# Reviewing a minibinder against a predicted ATPase

The target is a predicted ATPase from Alphaproteobacteria, possibly a single domain of it.

Target sequence: MDRFIILSGCSGGGKSTLLEALKLRGYHIVEEPGRRIVIEELQGDGSALPWVDAPAFARRAIAMSLKDRENATAFPGTVFFDRGLIDAASALEHMTGEPVLASLGRMHRYSRHVFLTPPWPEIYVGDRERRHDFSAAVSEYDRLSAAYPTLGYEIHVLPKVSVGERTDFVLSILGLG

Starting binder: MSSIERRIERLEKREERTREALEALKDGGFPGFFDSDNLEELEEEIEKLLEEVQEKREEAEARNDGDDDDDDD

The predicted pose of the binder on its target:
Amino acid sequence: MDRFIILSGCSGGGKSTLLEALKLRGYHIVEEPGRRIVIEELQGDGSALPWVDAPAFARRAIAMSLKDRENATAFPGTVFFDRGLIDAASALEHMTGEPVLASLGRMHRYSRHVFLTPPWPEIYVGDRERRHDFSAAVSEYDRLSAAYPTLGYEIHVLPKVSVGERTDFVLSILGLG
Amino acid sequence: MSSIERRIERLEKREERTREALEALKDGGFPGFFDSDNLEELEEEIEKLLEEVQEKREEAEARNDGDDDDDDD
Repeated sequence: MDRFIILSGCSGGGKSTLLEALKLRGYHIVEEPGRRIVIEELQGDGSALPWVDAPAFARRAIAMSLKDRENATAFPGTVFFDRGLIDAASALEHMTGEPVLASLGRMHRYSRHVFLTPPWPEIYVGDRERRHDFSAAVSEYDRLSAAYPTLGYEIHVLPKVSVGERTDFVLSILGLG
Repeated sequence: MSSIERRIERLEKREERTREALEALKDGGFPGFFDSDNLEELEEEIEKLLEEVQEKREEAEARNDGDDDDDDD
């Protein structure tokens, strides 16, 4: 789907402020599945919480990403996704060896332009309580950087600049700015 | 176990899981969570859920105590 734009990348790389800026510009934003799944699981039996059963969490994220795409067809114009199906399928395949990425990724298409936040230690290390997670965030970024091109996507790594400049970068690539 | 006692037990289990979620996010042992940019907002939502389940448990306990004071049918 040409109008469904993925923003993904390294955790802690400034994606949320960029998505808020895009929302203020009038674009529809689809929130990342992970946060929503945690909240839903806490209101149920918690069996798919990521610290309880990480593969089950990833399967929930795949299902939610597919539903998010289906729901997004109701909105005209460009829709920005805070992560998506490829992120979840890549994580499940990494954890379990289940070969789901190629089949799901071929079947359910996004815009060929994918935007990744880079590892950005200056922002990440400013939160000392989360510093020990940075190596895991970089490993995930490396895995995603490899996964998206295997499906024919073009990766655009976001520059380490202000949110306004990042917004202009994204919209320029998409021919919207 | 009465229906109200089962509800209290379910609420106690939800309360414990909700507290464990806050600890899990604090310790950084959350594999597969992809957006640390929003951890503060997620923690705030979880804290709100904790307050809500605590209130529901306290209400259920108050009704259970009141039911013990009321005449049995």

Every structure and outcome here is a computational prediction, with no binding measured.

## G32→F/E45→F

With G32→F/E45→F, predicted binding falls sharply from the start. Binder loop position 32, previously without a lasting contact, reaches target A91 and M95. In helix 2, F45 trades a salt bridge with target R35 for contact with target I39, which binder L42 and L49 both lose. The ring may displace useful packing, and neither change is kept.

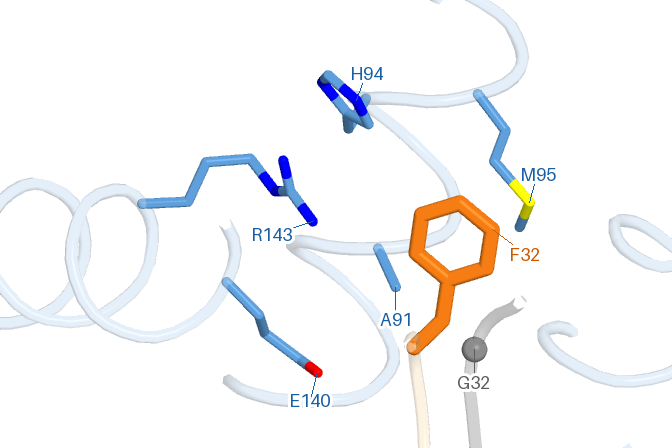
G32→F near target A91 and M95, with the old residue gray, the new side chain orange and target residues blue. Each close-up shows one of several predicted models, with close polar atoms joined by dashes; a bond that most other predictions lack is treated as absent in the text.

## F34→K/L39→D

It would seem that F34→K/L39→D leaves predicted affinity lower. Binder loop residue K34 forms a salt bridge with target D133, but helix 2 residue D39 only grazes target R130, where leucine rested. The binder also shifts, making the cause hard to place. Both changes are dropped.

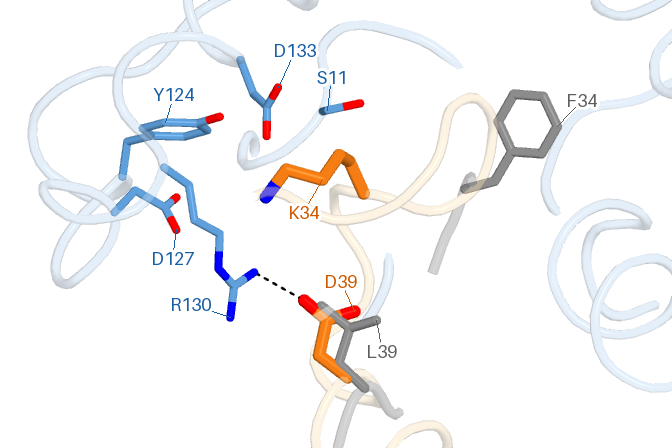
F34→K/L39→D near target R130 and D133, with the old binder laid onto the new pose.

## A21→V/I46→V

Against the best design so far, A21→V/I46→V roughly ties on predicted affinity. In binder helix 1, V21 keeps target L42 and W51 and adds target L49, while V46 in helix 2 still meets target L42. The extra hydrophobic contact brings no evident benefit, so the starting design stays.

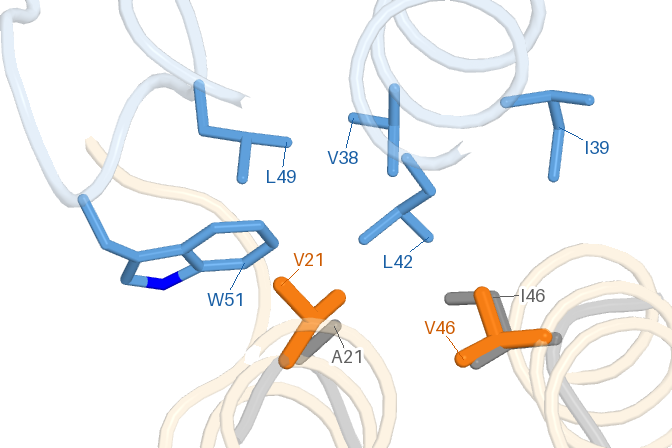
A21→V/I46→V beside target L42, L49 and W51.

## G28→L/L39→I

The G28→L/L39→I design is modelled to engage the target about as strongly as the best design so far. Binder loop residue L28 settles against target P50 and W51, whereas glycine only brushed target H132. Binder I39 preserves the contact with target R130, as suits a conservative swap. Neither is carried forward.

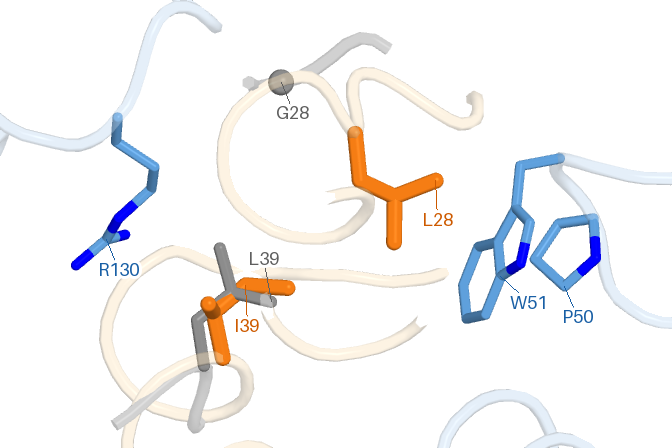
G28→L/L39→I near target P50, W51 and R130, with the old binder laid onto the new pose.

## D27→S/L42→Y

The takeaway for D27→S/L42→Y is that predicted binding deteriorates. Binder S27 in helix 1 gives up a glancing contact with target H132. In helix 2, Y42 retains target R35 and I39 and adds V38. These contacts do not explain the decline, and the pair is discarded.

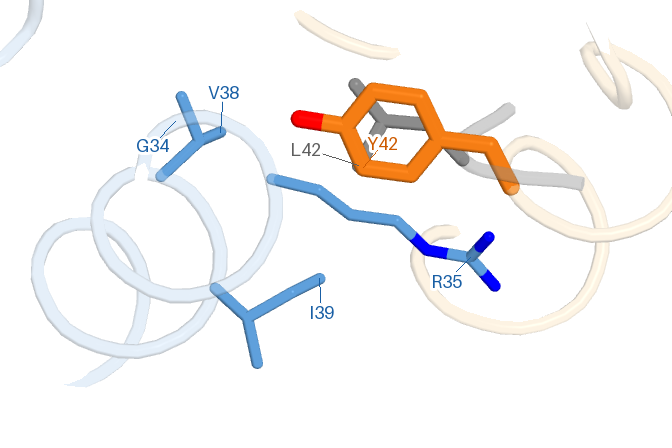
Binder L42→Y beside target R35, V38 and I39.

## F30→R/D37→H

With F30→R/D37→H, computed binding goes down. In the binder loop, R30 leaves target P50 and W51 for a salt bridge with D133. Binder H37 touches target S16 but lacks aspartate's hydrogen bond to its backbone. Losing either the nonpolar cover or that bond could be responsible, and neither change stays.

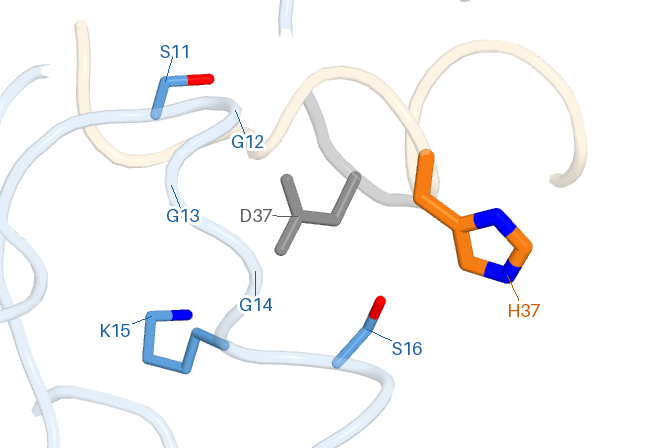
D37→H beside target S11 through S16.

## A24→L/F30→A

A24→L/F30→A appears to leave predicted affinity about where it was. Binder L24 in helix 1 touches target W51, as alanine did, while A30 keeps W51 and loses target P50. The ring at position 30 thus seems dispensable, at least alongside L24. The starting design is retained.

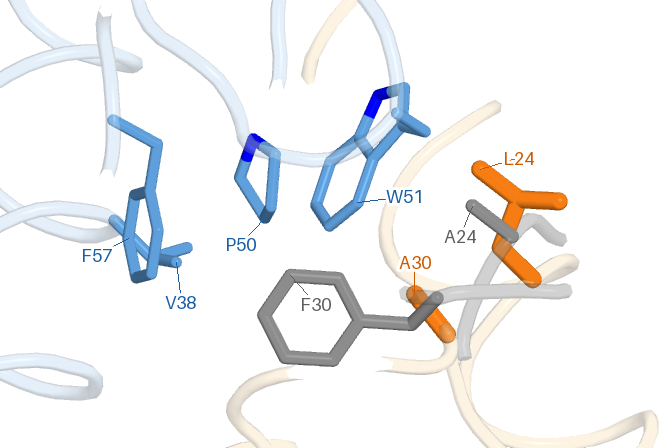
A24→L/F30→A near target P50 and W51.

## S36→Y/N38→V

Against the best design so far, S36→Y/N38→V comes out about level on predicted affinity. Binder Y36 loses the hydrogen bond to target G12 but keeps its backbone bond to target S11, which needs no particular side chain. Nearby in the loop, V38 leans on target E32, replacing asparagine's marginal contacts. Neither is adopted.

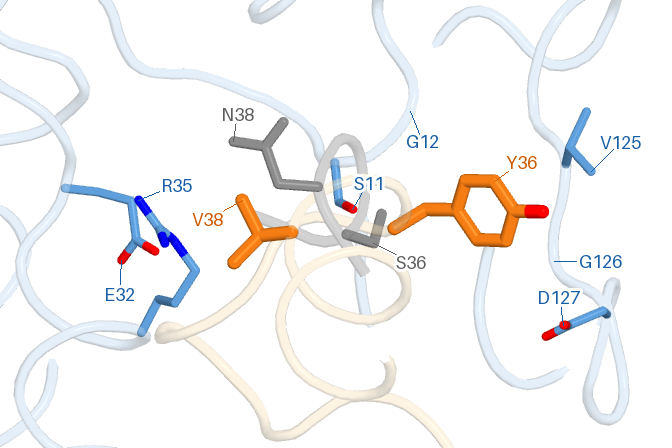
S36→Y/N38→V near target S11, G12 and E32.

## A21→I/D37→E

The A21→I/D37→E design is predicted to engage the target far less strongly than the best design so far. Local contacts do not show why: binder I21 adds target L49, as valine did, and binder E37 still hydrogen-bonds to target S16. However, binder L49 loses target L42 and Q43, so the larger side chains may unseat helix 2. Both are dropped.

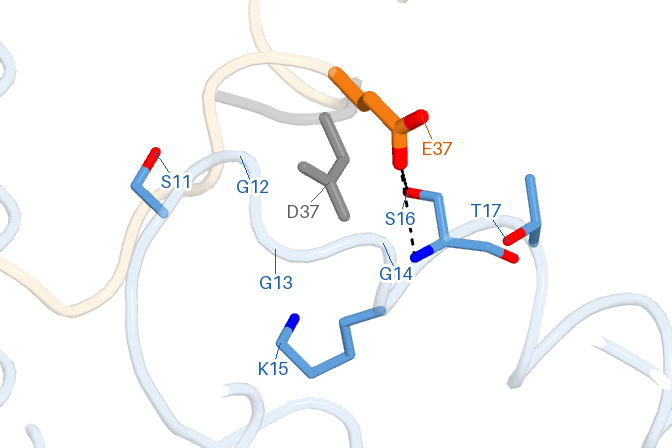
D37→E beside target S11 through T17.

## L39→Y/I46→M

For L39→Y/I46→M, the upshot is weaker predicted binding. Binder Y39 has no stable partner, and binder E43 loses its salt bridge with target R130. Binder M46 still meets target L42. Since aspartate at 39 also accompanies a decline and isoleucine does not, aliphatic contact with R130 may matter. The pair is set aside.

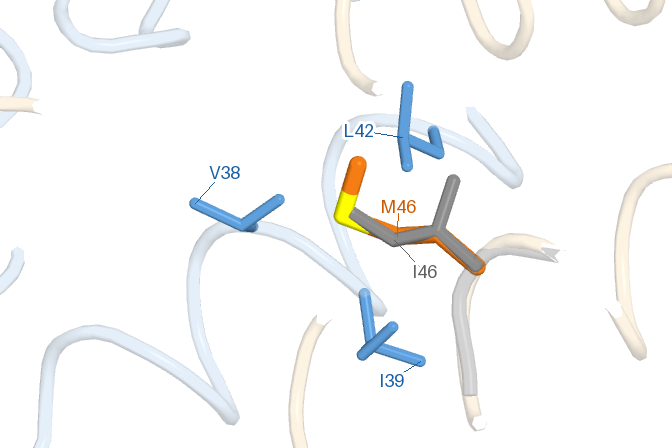
I46→M beside target V38, I39 and L42.

## L25→N/E45→S

With L25→N/E45→S, expected binding drops. Binder N25 in helix 1 loses a faint contact with target W51, and binder S45 exchanges the salt bridge with target R35 for contact with I39. Both new residues favor helices less than those they replace, which may contribute. Neither is kept.

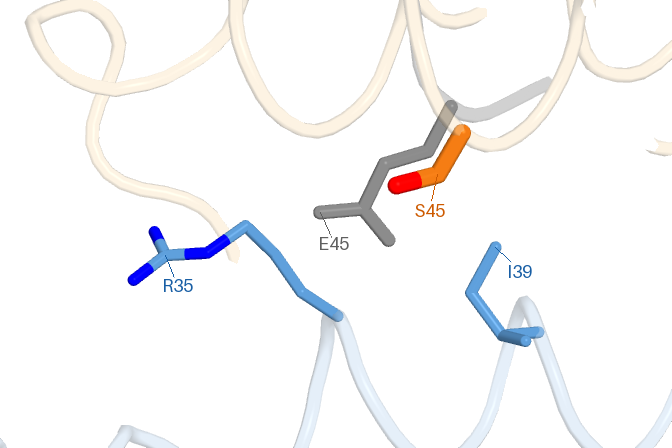
E45→S beside target R35 and I39.

## E41→K/E45→K

It would seem that E41→K/E45→K leaves predicted affinity essentially unchanged. Both helix 2 positions lose their salt bridges with target R35; binder K41 finds no lasting partner, and K45 lies against target I39. Those bridges therefore look nonessential. The starting design remains the best so far.

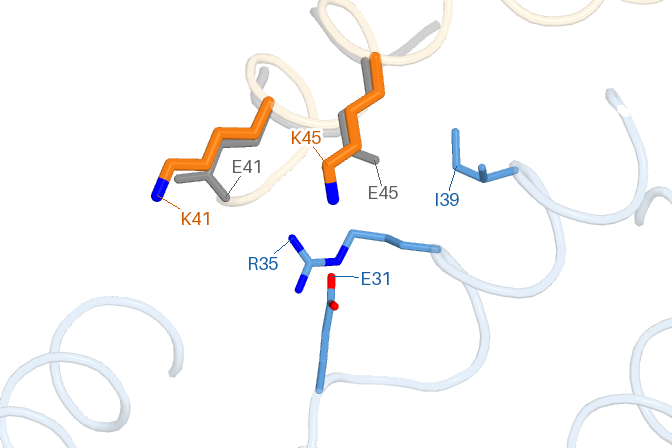
E41→K/E45→K near target E31, R35 and I39.

## F34→R/E45→W

Against the best design so far, F34→R/E45→W loses heavily on predicted affinity. Binder R34 gains a backbone hydrogen bond to target S11. Binder W45 covers target I39 and L42, while binder L49 loses target I39 and Q43. As with phenylalanine, a ring at 45 may crowd out its neighbor a turn along the helix. Both changes are discarded.

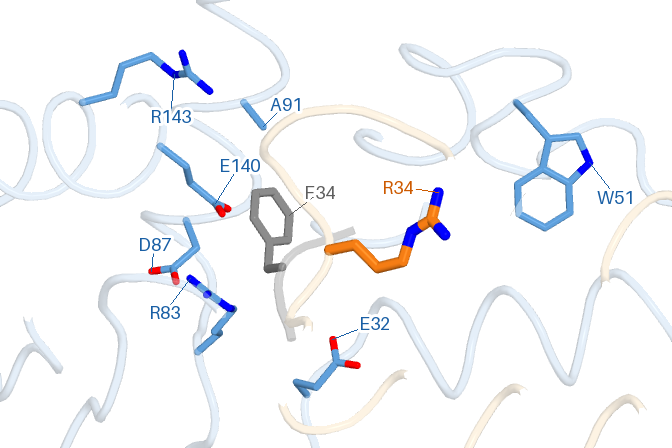
F34→R with target E32, R83, D87 and E140.

## G32→L/L42→Y

The G32→L/L42→Y design is predicted to engage the target more strongly than the best design so far, and both changes carry forward. Binder L32 reaches a hydrophobic patch that glycine left unused: target A54, F57 and M95. Binder Y42 keeps target R35 and I39 and hydrogen-bonds to the R35 backbone. Tyrosine fares worse when paired with D27→S, which points toward L32, though neither change is tested alone.

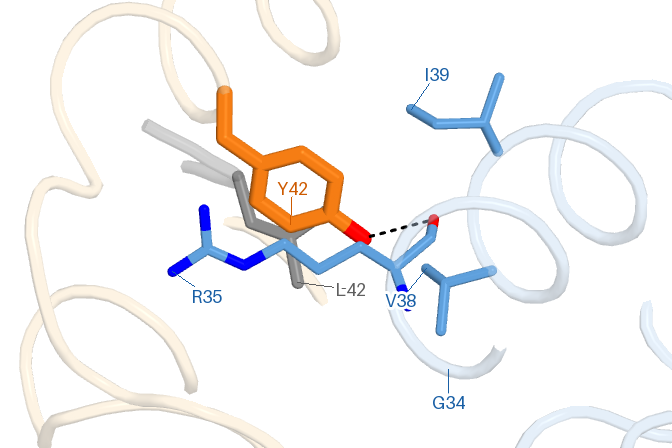
Binder L42→Y beside target G34, R35, V38 and I39.

## F33→L/S36→A

The takeaway for F33→L/S36→A is that predicted binding improves on the G32→L/L42→Y design, and both changes are kept. Binder loop residue L33 stays among target F57, A58, A88 and A91, giving up A61 and R83 and adding D87. Binder A36 loses serine's side-chain bond to target S11 but retains the backbone one, and binder D35 gains a bond to the target G12 backbone. The smaller side chains may together let the loop seat better.

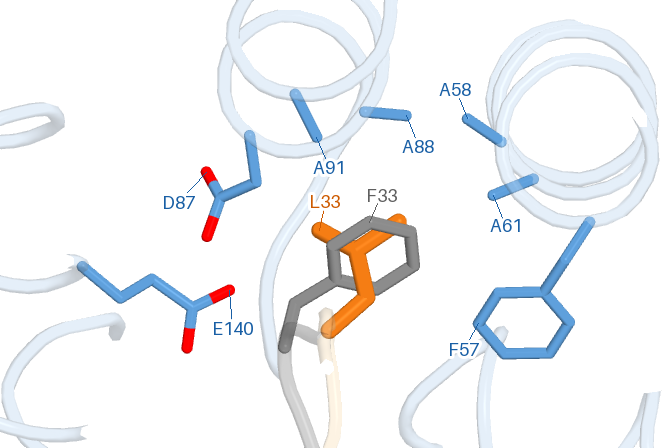
F33→L among target F57, A58, D87, A88 and A91.

## The design with G32→L/F33→L/S36→A/L42→Y

The best design overall carries G32→L/F33→L/S36→A/L42→Y. It is predicted to bind far better than the start, with a confidently modelled interface.

Final binder: MSSIERRIERLEKREERTREALEALKDGGFPLLFDADNLEEYEEEIEKLLEEVQEKREEAEARNDGDDDDDDD

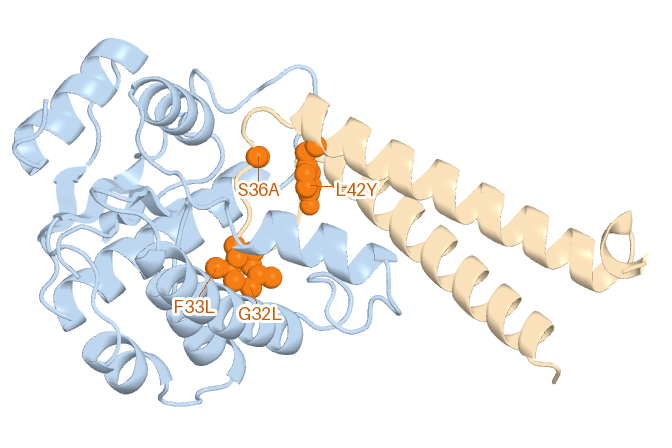
The final complex, with the target pale blue, the binder pale orange and side chains that differ from the start as orange spheres.

## What this target wants

The predictions favor a binder loop with a hydrophobic half and a polar half. Leucines at 32 and 33 cover the patch around target F57, A91 and M95. Aspartates at 35 and 37 engage target K15 and the backbone from G12 to S16, while binder position 36 bonds through its backbone and can be small.

On the binder helices, the predictions favor nonpolar contact: A21 against target L42 and W51, and I46 and L49 against target I39 and L42. Binder Y42 fits against target R35 when accompanied by L32, and leucine or isoleucine is the safer choice at binder position 39.

Because changes come in pairs, the cautions are inferences. The predictions disfavor designs with aromatic residues at binder position 45, basic residues at 34 or replacements for D37. New salt bridges to target D133 appear only in designs that fare worse, while those to target R35 seem expendable. Every large predicted loss coincides with binder L49 losing target contacts, so that packing is worth protecting.